# Fitting a helical minibinder to an acidic site on peptidase M4

This site on peptidase M4 from Sphingomonas posed a problem of mixed chemistry. Its strands and an adjoining loop carried many aspartates and glutamates, interspersed with lysines and a few aliphatic side chains. Covering such a surface displaces water from charged groups, a cost that new interactions must repay.

Target sequence: MKPHILLPLLALSGALLPTAASAAPKPKLTMAQARAIALKRAPGAIKDAEYEHEGRGWRFSFDILQGKRIHEIGVDAMTGAIVEDKYEALDSKD

The starting binder had 66 residues, arranged as two helices joined by a short loop.

Starting sequence: STTTKEAIENKAQLAIDIPAIKHLIDIAEKAGNKKLAKKYKERLAEKIREFDYYTKLIIILKALDQ

The two are predicted to dock like this:
Amino acid sequence: MKPHILLPLLALSGALLPTAASAAPKPKLTMAQARAIALKRAPGAIKDAEYEHEGRGWRFSFDILQGKRIHEIGVDAMTGAIVEDKYEALDSKD
Amino acid sequence: STTTKEAIENKAQLAIDIPAIKHLIDIAEKAGNKKLAKKYKERLAEKIREFDYYTKLIIILKALDQ
């Protein structure tokens, strides 16, 4: 229950901190650089941003509001390549 | 110190993120998209826990820097 109550030793489960920072490679891109790449590909309002390990590597993941959809853009943390580009309608009923 | 500055910056970013995610949740709920609303509610809870963590951390760090 206390994901980062432990002294902030290695502690780092935080959103803006590198998750698993002791094992993660240092990204070549900053969050700001990746954000710019993502917004150029999918203009809109960024509602969530993460630095995460997915599939074969580390990426910056952005959820961008575009009208009635969320555009999900993944930017490779080392190369800046778009590695995810999909979307889901906000008003899609189940 | 640098650690204190980092904690303040992290808290400030979370203060921006939290209302942005709440906005998405509201839109998804009004549209009846329960799956997407649930995804962002879980993300919101995570961000709130982190915000609370950094709030307490800043208090401790400032007390140590007196």

All structures and changes in binding described here were computed, and none was measured in the laboratory. Each round applied one or more swaps to the running best binder, initially the starting design, and was judged against it.

## Round 1: Ala31Lys

Ala31Lys was predicted to be tolerated. At the end of the binder's first helix, alanine had rested against target Asp91, whereas lysine lay against target Leu90. The added positive charge formed no salt bridge, so one packing contact simply replaced another. The starting design remained the running best.

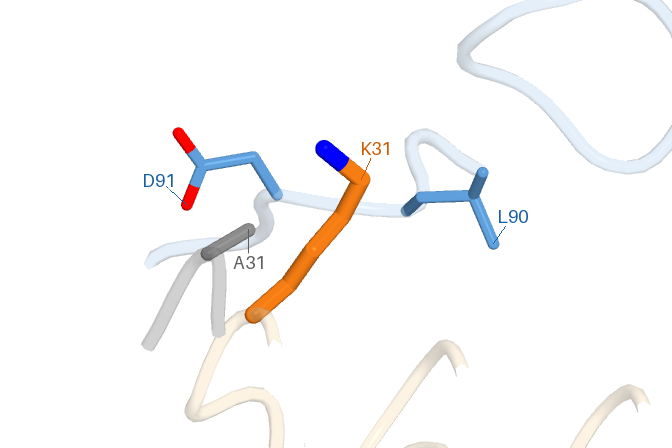
Ala31Lys beside target Leu90 and Asp91, with the old side chain in gray, the new one in orange and target residues in blue. These views use one predicted model apiece and draw its polar contacts as dashes; the text goes by what most predictions agree on, which may be fewer bonds.

## Round 2: Asn10Leu + Lys47Asn + Tyr54Trp

Asn10Leu + Lys47Asn + Tyr54Trp was computed to be strongly unfavorable and was dropped. No reliable binding arrangement emerged. Binder Lys47, on the second helix, had formed a salt bridge with target Asp48, while binder Asn10 and Tyr54 had lacked steady target contacts. Losing the charge was a plausible cause, although it was not tested alone.

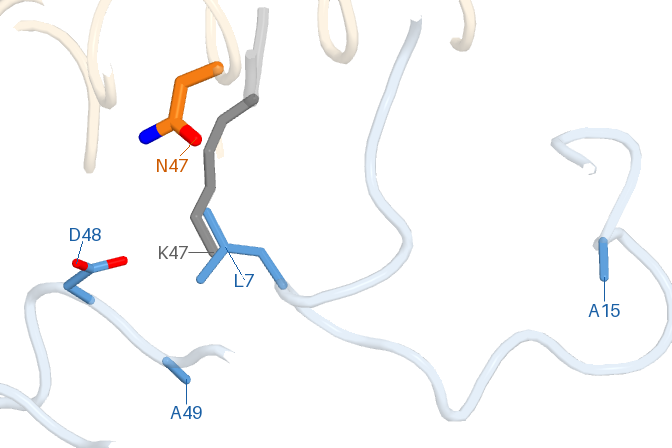
Binder swap Lys47Asn with target Leu7, Ala15, Asp48 and Ala49.

## Round 3: Leu24Phe

Leu24Phe was expected to reduce affinity sharply. From the first helix, leucine had nestled against target Lys47, Leu65 and Ile70, but the phenylalanine variant could not be placed with confidence. Both residues are hydrophobic, which suggested that the larger, rigid ring did not fit. Leucine stayed.

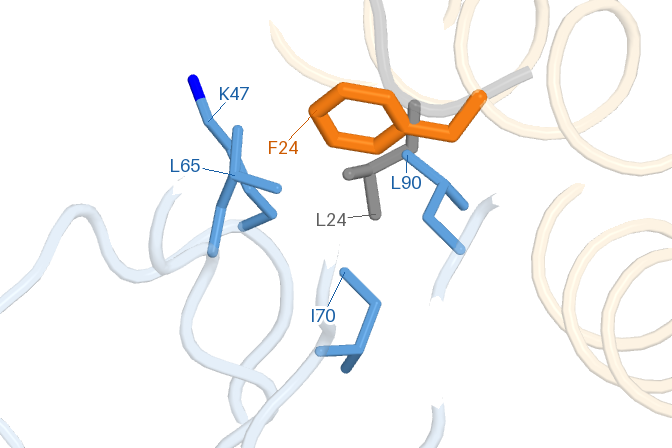
Leu24Phe with target Lys47, Leu65, Ile70 and Leu90.

## Round 4: Ile21Leu

Ile21Leu was computed to be neutral and was not kept. Isoleucine, on the first helix, had only grazed target Lys47 and Asp48. Leucine settled against that aspartate as the binder shifted, but a hydrocarbon probably had little to gain beside a carboxylate.

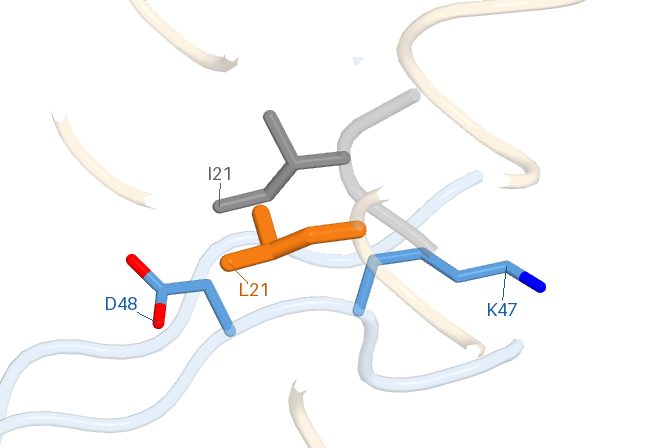
Ile21Leu with target Lys47 and Asp48.

## Round 5: Ala20Gly

Ala20Gly was predicted to be highly advantageous and became the running best. Alanine had pressed against target Lys47, which glycine scarcely reached. Its neighbors on the first helix gained, however: binder Asp17 hydrogen-bonded to the backbone of target Ala49, binder His23 packed against target Lys47, and binder Ile27 met target Leu65. Glycine usually costs helix stability, but removing the methyl group apparently let this helix seat better.

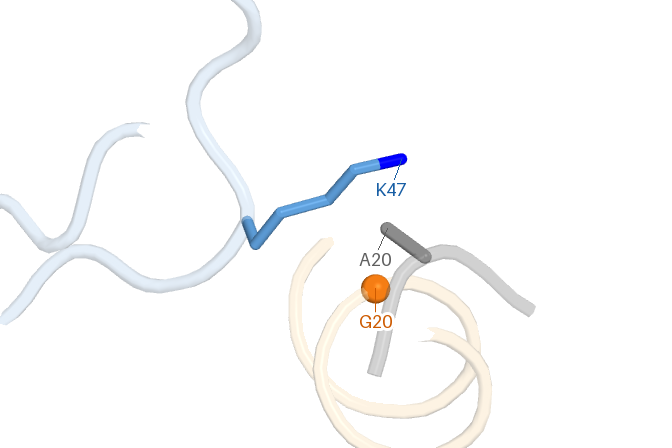
Ala20Gly beside target Lys47.

## Round 6: Glu46Arg

Glu46Arg was expected to enhance affinity and was carried forward. This second-helix glutamate had lain near the like charge of target Glu50 in the starting design, and had no steady partner in the running best. Arginine formed a salt bridge with that same target residue as the binder repositioned. Charge complementarity was the likely benefit.

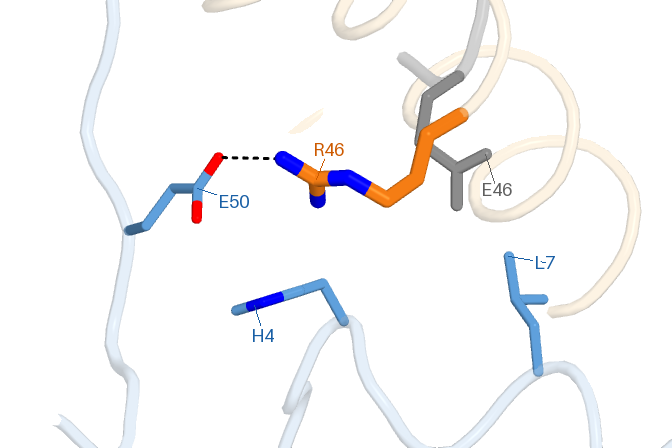
Glu46Arg with target His4, Leu7 and Glu50.

## Round 7: Lys35His + Tyr40Asn + Arg43Lys

Lys35His + Tyr40Asn + Arg43Lys was computed to be unfavorable and was set aside. On the second helix, binder His35 lost the lysine's contacts with target Asp94 and merely brushed target Glu88. The shorter Asn40 of the binder gave up tyrosine's hydrogen bond and packing with target Asp63.

Binder Lys43 preserved the salt bridges that arginine by then made with target Asp48 and Asp63. This cast suspicion on the other swaps, but the whole binder moved and the effects could not be separated.

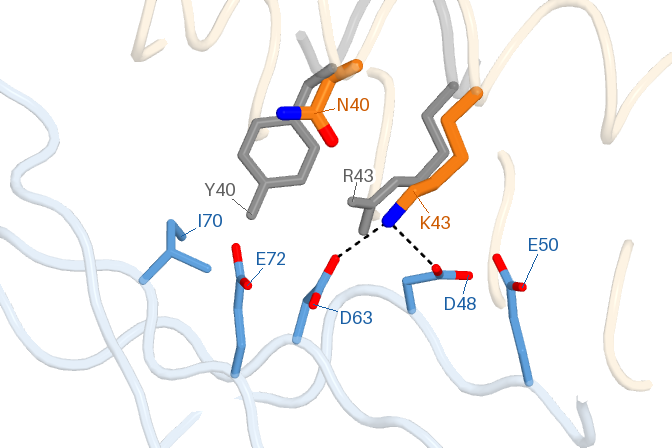
Arg43Lys and Tyr40Asn with target Asp48, Glu50, Asp63, Ile70 and Glu72.

## Round 8: Asn10Ser + Gln13Arg + Lys47Glu

Asn10Ser + Gln13Arg + Lys47Glu was predicted to be damaging, leaving the running best unchanged. Binder positions 10 and 13 made little or no target contact before or after. Binder Lys47 had paired with target Asp48 and Glu50 and hydrogen-bonded to the backbone of target Ala49. Glutamate instead put a negative charge beside those carboxylates, making repulsion and lost bonding the likeliest explanation.

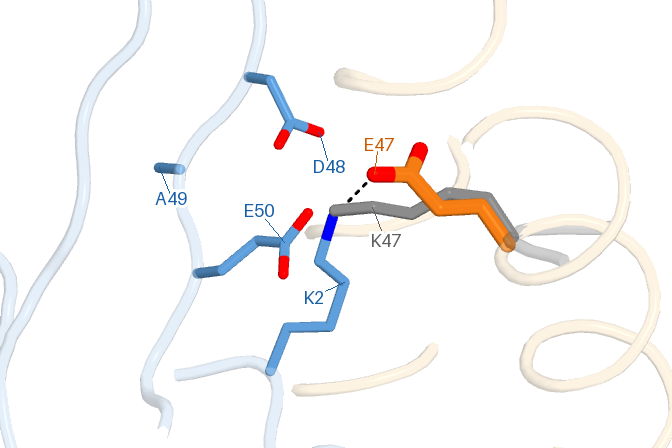
Binder swap Lys47Glu with target Lys2, Asp48, Ala49 and Glu50.

## Round 9: Gly20Glu + Ile27Tyr + Leu64Tyr

Gly20Glu + Ile27Tyr + Leu64Tyr was expected to reduce affinity greatly and was discarded. Binder Glu20 gained a salt bridge with target Lys47, but the binder shifted and its His23 lost hold of that lysine. Binder Tyr27 retained contact with target Leu90 but not Leu65, and binder position 64 stayed off the interface. The new ion pair apparently could not offset poorer seating of the first helix.

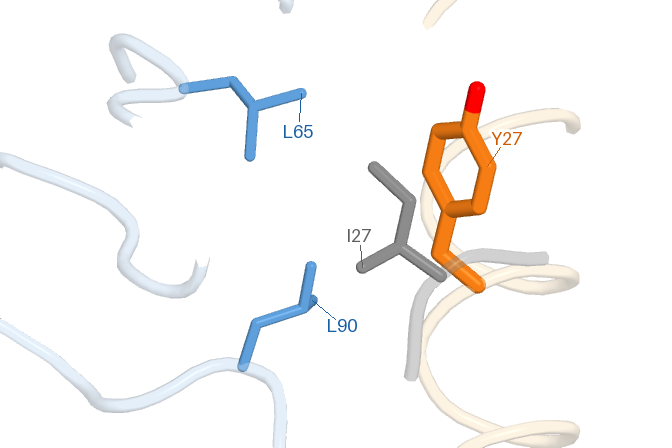
Ile27Tyr with target Leu65 and Leu90.

## Round 10: Asp17Leu + Arg43Lys + Leu64Phe

Computed to be unfavorable, Asp17Leu + Arg43Lys + Leu64Phe was not retained. Binder Leu17 removed a like charge near target Asp48 and packed there, but could not reproduce the hydrogen bond to the backbone of target Ala49. Binder Lys47 also lost its bond to that backbone as the complex rearranged. Binder Lys43 kept the salt bridges, and binder Phe64 found no partner. The lost hydrogen bonds may have outweighed any relief from repulsion.

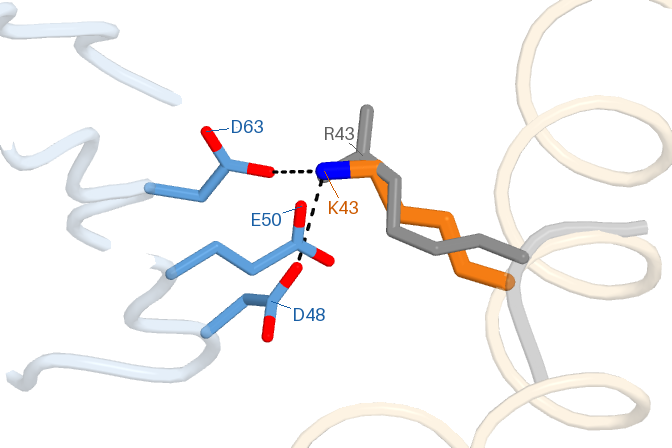
Arg43Lys with target Asp48, Glu50 and Asp63.

## Round 11: Asn10Phe + Gly20Phe + Leu64Arg

Asn10Phe + Gly20Phe + Leu64Arg was predicted to be severely damaging and was rejected. Binder positions 10 and 64 still had no lasting target contact. Binder Phe20 leaned on target Lys47, while the contacts that binder Asp17, His23 and Ile27 had gained in round 5 disappeared. That reversal suggested that bulk at position 20 displaced the helix.

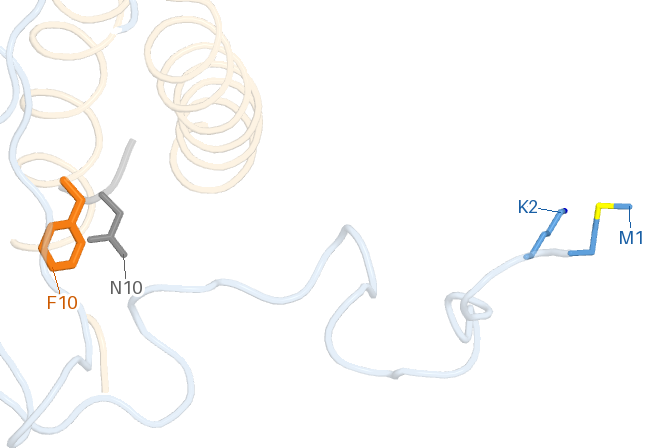
Asn10Phe with target Met1 and Lys2.

## Round 12: Ile59Pro

Ile59Pro was predicted to be tolerated, but was not adopted. Neither residue engaged the target from this position late in the second helix, although the binder's placement changed. Proline tends to disrupt helices, so a neutral result at the interface offered little assurance about folding.

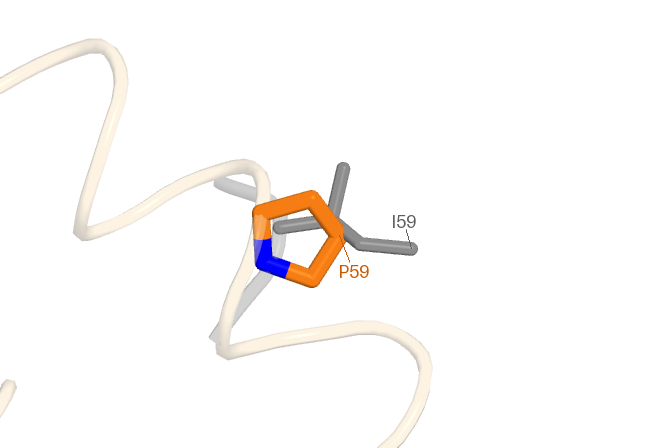
Ile59Pro with the old binder superimposed on the new pose and no target residue near enough to draw.

## Round 13: Thr2Ile + Leu24Val + Leu36Thr

Thr2Ile + Leu24Val + Leu36Thr was computed to be favorable, and all three swaps entered the running best. The smaller Val24 of the binder still touched target Lys47 and Ile70, exchanging Leu65 for Leu90. Early in the second helix, binder Leu36 had lain against target Glu88 and Leu90; threonine let go of the leucine and added a hydrogen bond to the glutamate.

As the binder shifted, its Ile21 gained a backbone-to-backbone hydrogen bond with target Lys47. Binder position 2 remained out of contact. Smaller side chains may have allowed a closer fit, though no single swap could be credited.

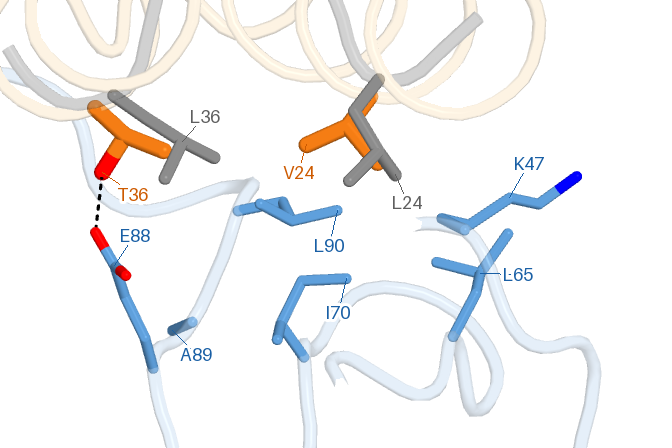
Leu24Val and Leu36Thr with target Lys47, Leu65, Ile70, Glu88, Ala89 and Leu90.

## Round 14: Gly32Gln

Gly32Gln was expected to leave affinity about the same. In the binder's connecting loop, glutamine preserved the backbone hydrogen bond with target Asp94 and added packing and a hydrogen bond with target Lys93. These contacts brought no clear gain, perhaps because water competes well for such flexible polar groups. Glycine was retained.

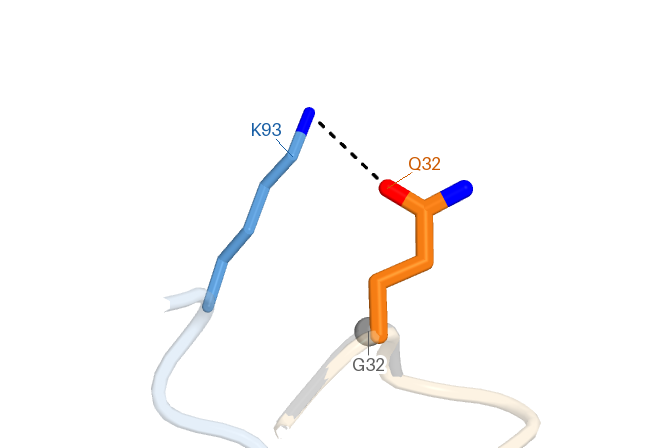
Gly32Gln beside target Lys93.

## Round 15: Asn33Tyr

Asn33Tyr was predicted to be highly damaging and went no further. From the binder's loop, asparagine had hydrogen-bonded to the backbone of target Ala89, Leu90 and Ser92. Tyrosine offered only packing against target Leu90 and Asp91. The binder moved, gaining contacts through its Gln13 and Thr36 but losing some through Val24 and Ile27. A compact amide, able to donate and accept hydrogen bonds, seemed much better suited to this stretch of backbone.

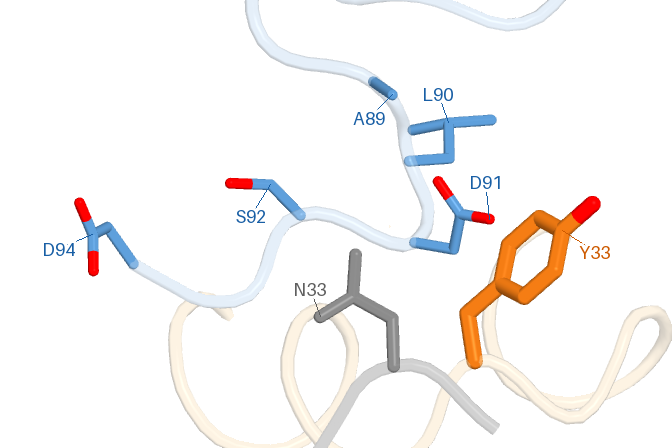
Asn33Tyr with target Ala89, Leu90, Asp91, Ser92 and Asp94.

## Round 16: Arg43Ala

Arg43Ala was computed to be strongly unfavorable, so arginine stayed. It had reached from the second helix to target Asp48 and Asp63, and with alanine no dependable complex was obtained. This lone swap isolated the side chain's importance, most likely as a charged anchor between the aspartates.

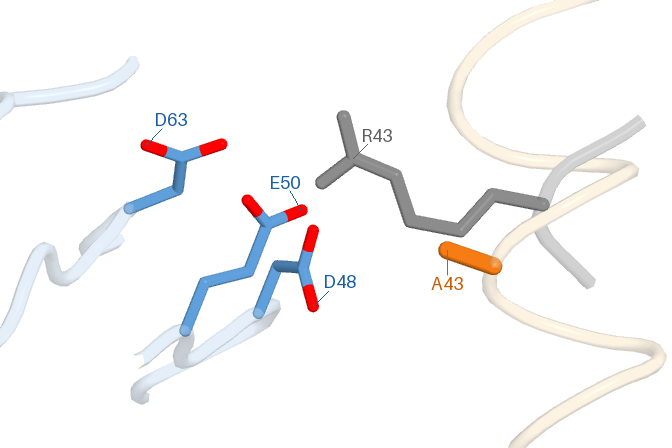
Arg43Ala with target Asp48, Glu50 and Asp63.

## Round 17: Gly32Gln + Arg43Tyr + Lys47Arg

Gly32Gln + Arg43Tyr + Lys47Arg was expected to reduce affinity drastically and was dropped. The binder's placement was too uncertain to assign new contacts. Gly32Gln had been tolerated alone and Lys47Arg conserved charge, so loss of binder Arg43's salt bridges was the leading explanation. A poor fit of arginine at binder position 47 could not be excluded.

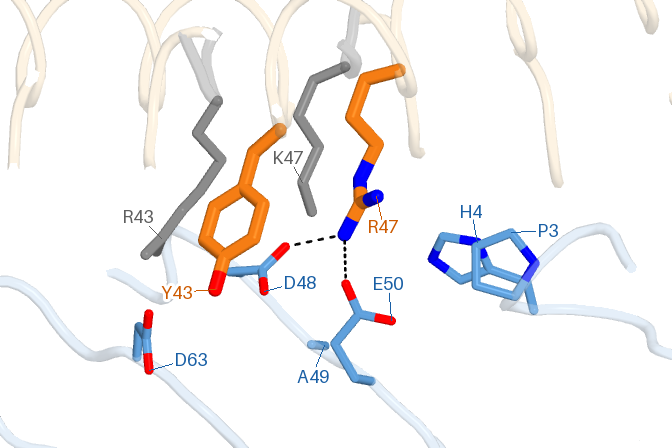
Binder swaps Lys47Arg and Arg43Tyr with target Pro3, His4, Asp48, Ala49, Glu50 and Asp63.

## Round 18: Gly20Tyr + Lys39Asn + Ile60Met

Gly20Tyr + Lys39Asn + Ile60Met was predicted to be severely damaging and was not kept. No convincing bound arrangement was found. Binder Lys39 had formed salt bridges with target Glu72 and Glu88, whereas binder Ile60 had lacked a steady partner. Losing that charge, crowding target Lys47 with the new tyrosine, or both could have been responsible.

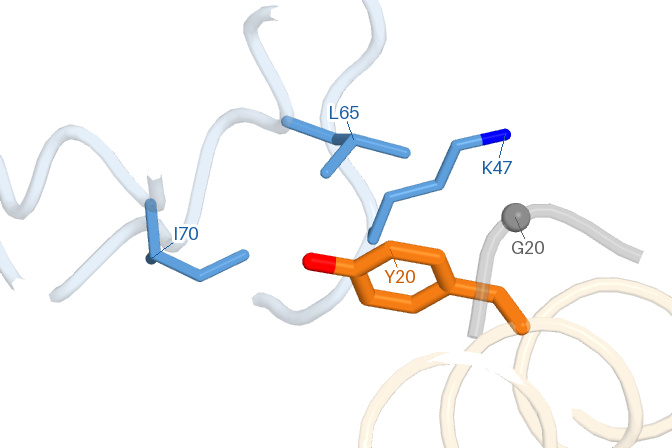
Gly20Tyr with target Lys47, Leu65 and Ile70.

## The final design and the target's preferences

The overall best was the design from round 13, carrying Thr2Ile + Ala20Gly + Leu24Val + Leu36Thr + Glu46Arg. It was predicted to bind far better than the start, with a confidently modelled interface.

Final sequence: SITTKEAIENKAQLAIDIPGIKHVIDIAEKAGNKKTAKKYKERLARKIREFDYYTKLIIILKALDQ

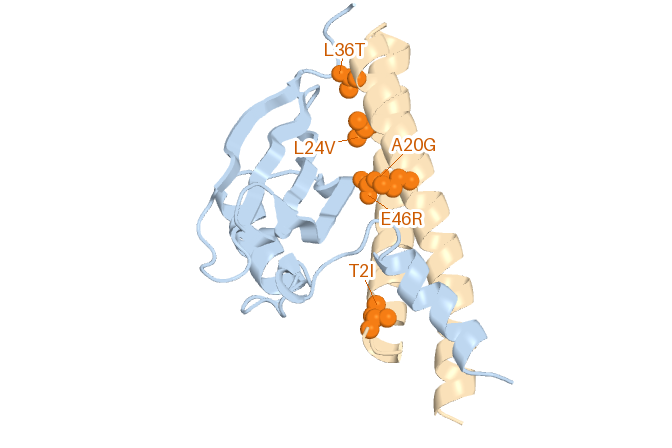
The final complex, with the target in pale blue, the binder in pale orange and side chains that differ from the start as orange spheres.

Along the binder's second helix, the predictions favored long, positively charged side chains: Lys39 facing target Glu72 and Glu88, Arg43 facing target Asp48 and Asp63, Arg46 facing target Glu50, and Lys47 facing target Asp48 and Glu50. The evidence was most direct at positions 43 and 46, each changed alone. Hydroxyl-bearing Thr36 and Tyr40 on the binder added hydrogen bonds to target Glu88 and Asp63, respectively.

On the binder's first helix, the predictions favored a close fit, with glycine at position 20 and modest aliphatic residues at 24 and 27 against the patch around target Leu65, Ile70 and Leu90. Binder His23 held target Lys47, while binder Asp17 and the loop residue Asn33 supplied short polar groups for bonding to the target's backbone.

The changes to avoid, by these predictions, were added bulk at binder position 20, aromatic rings at 24 or 33, and loss of positive charge opposite the target's acidic strands.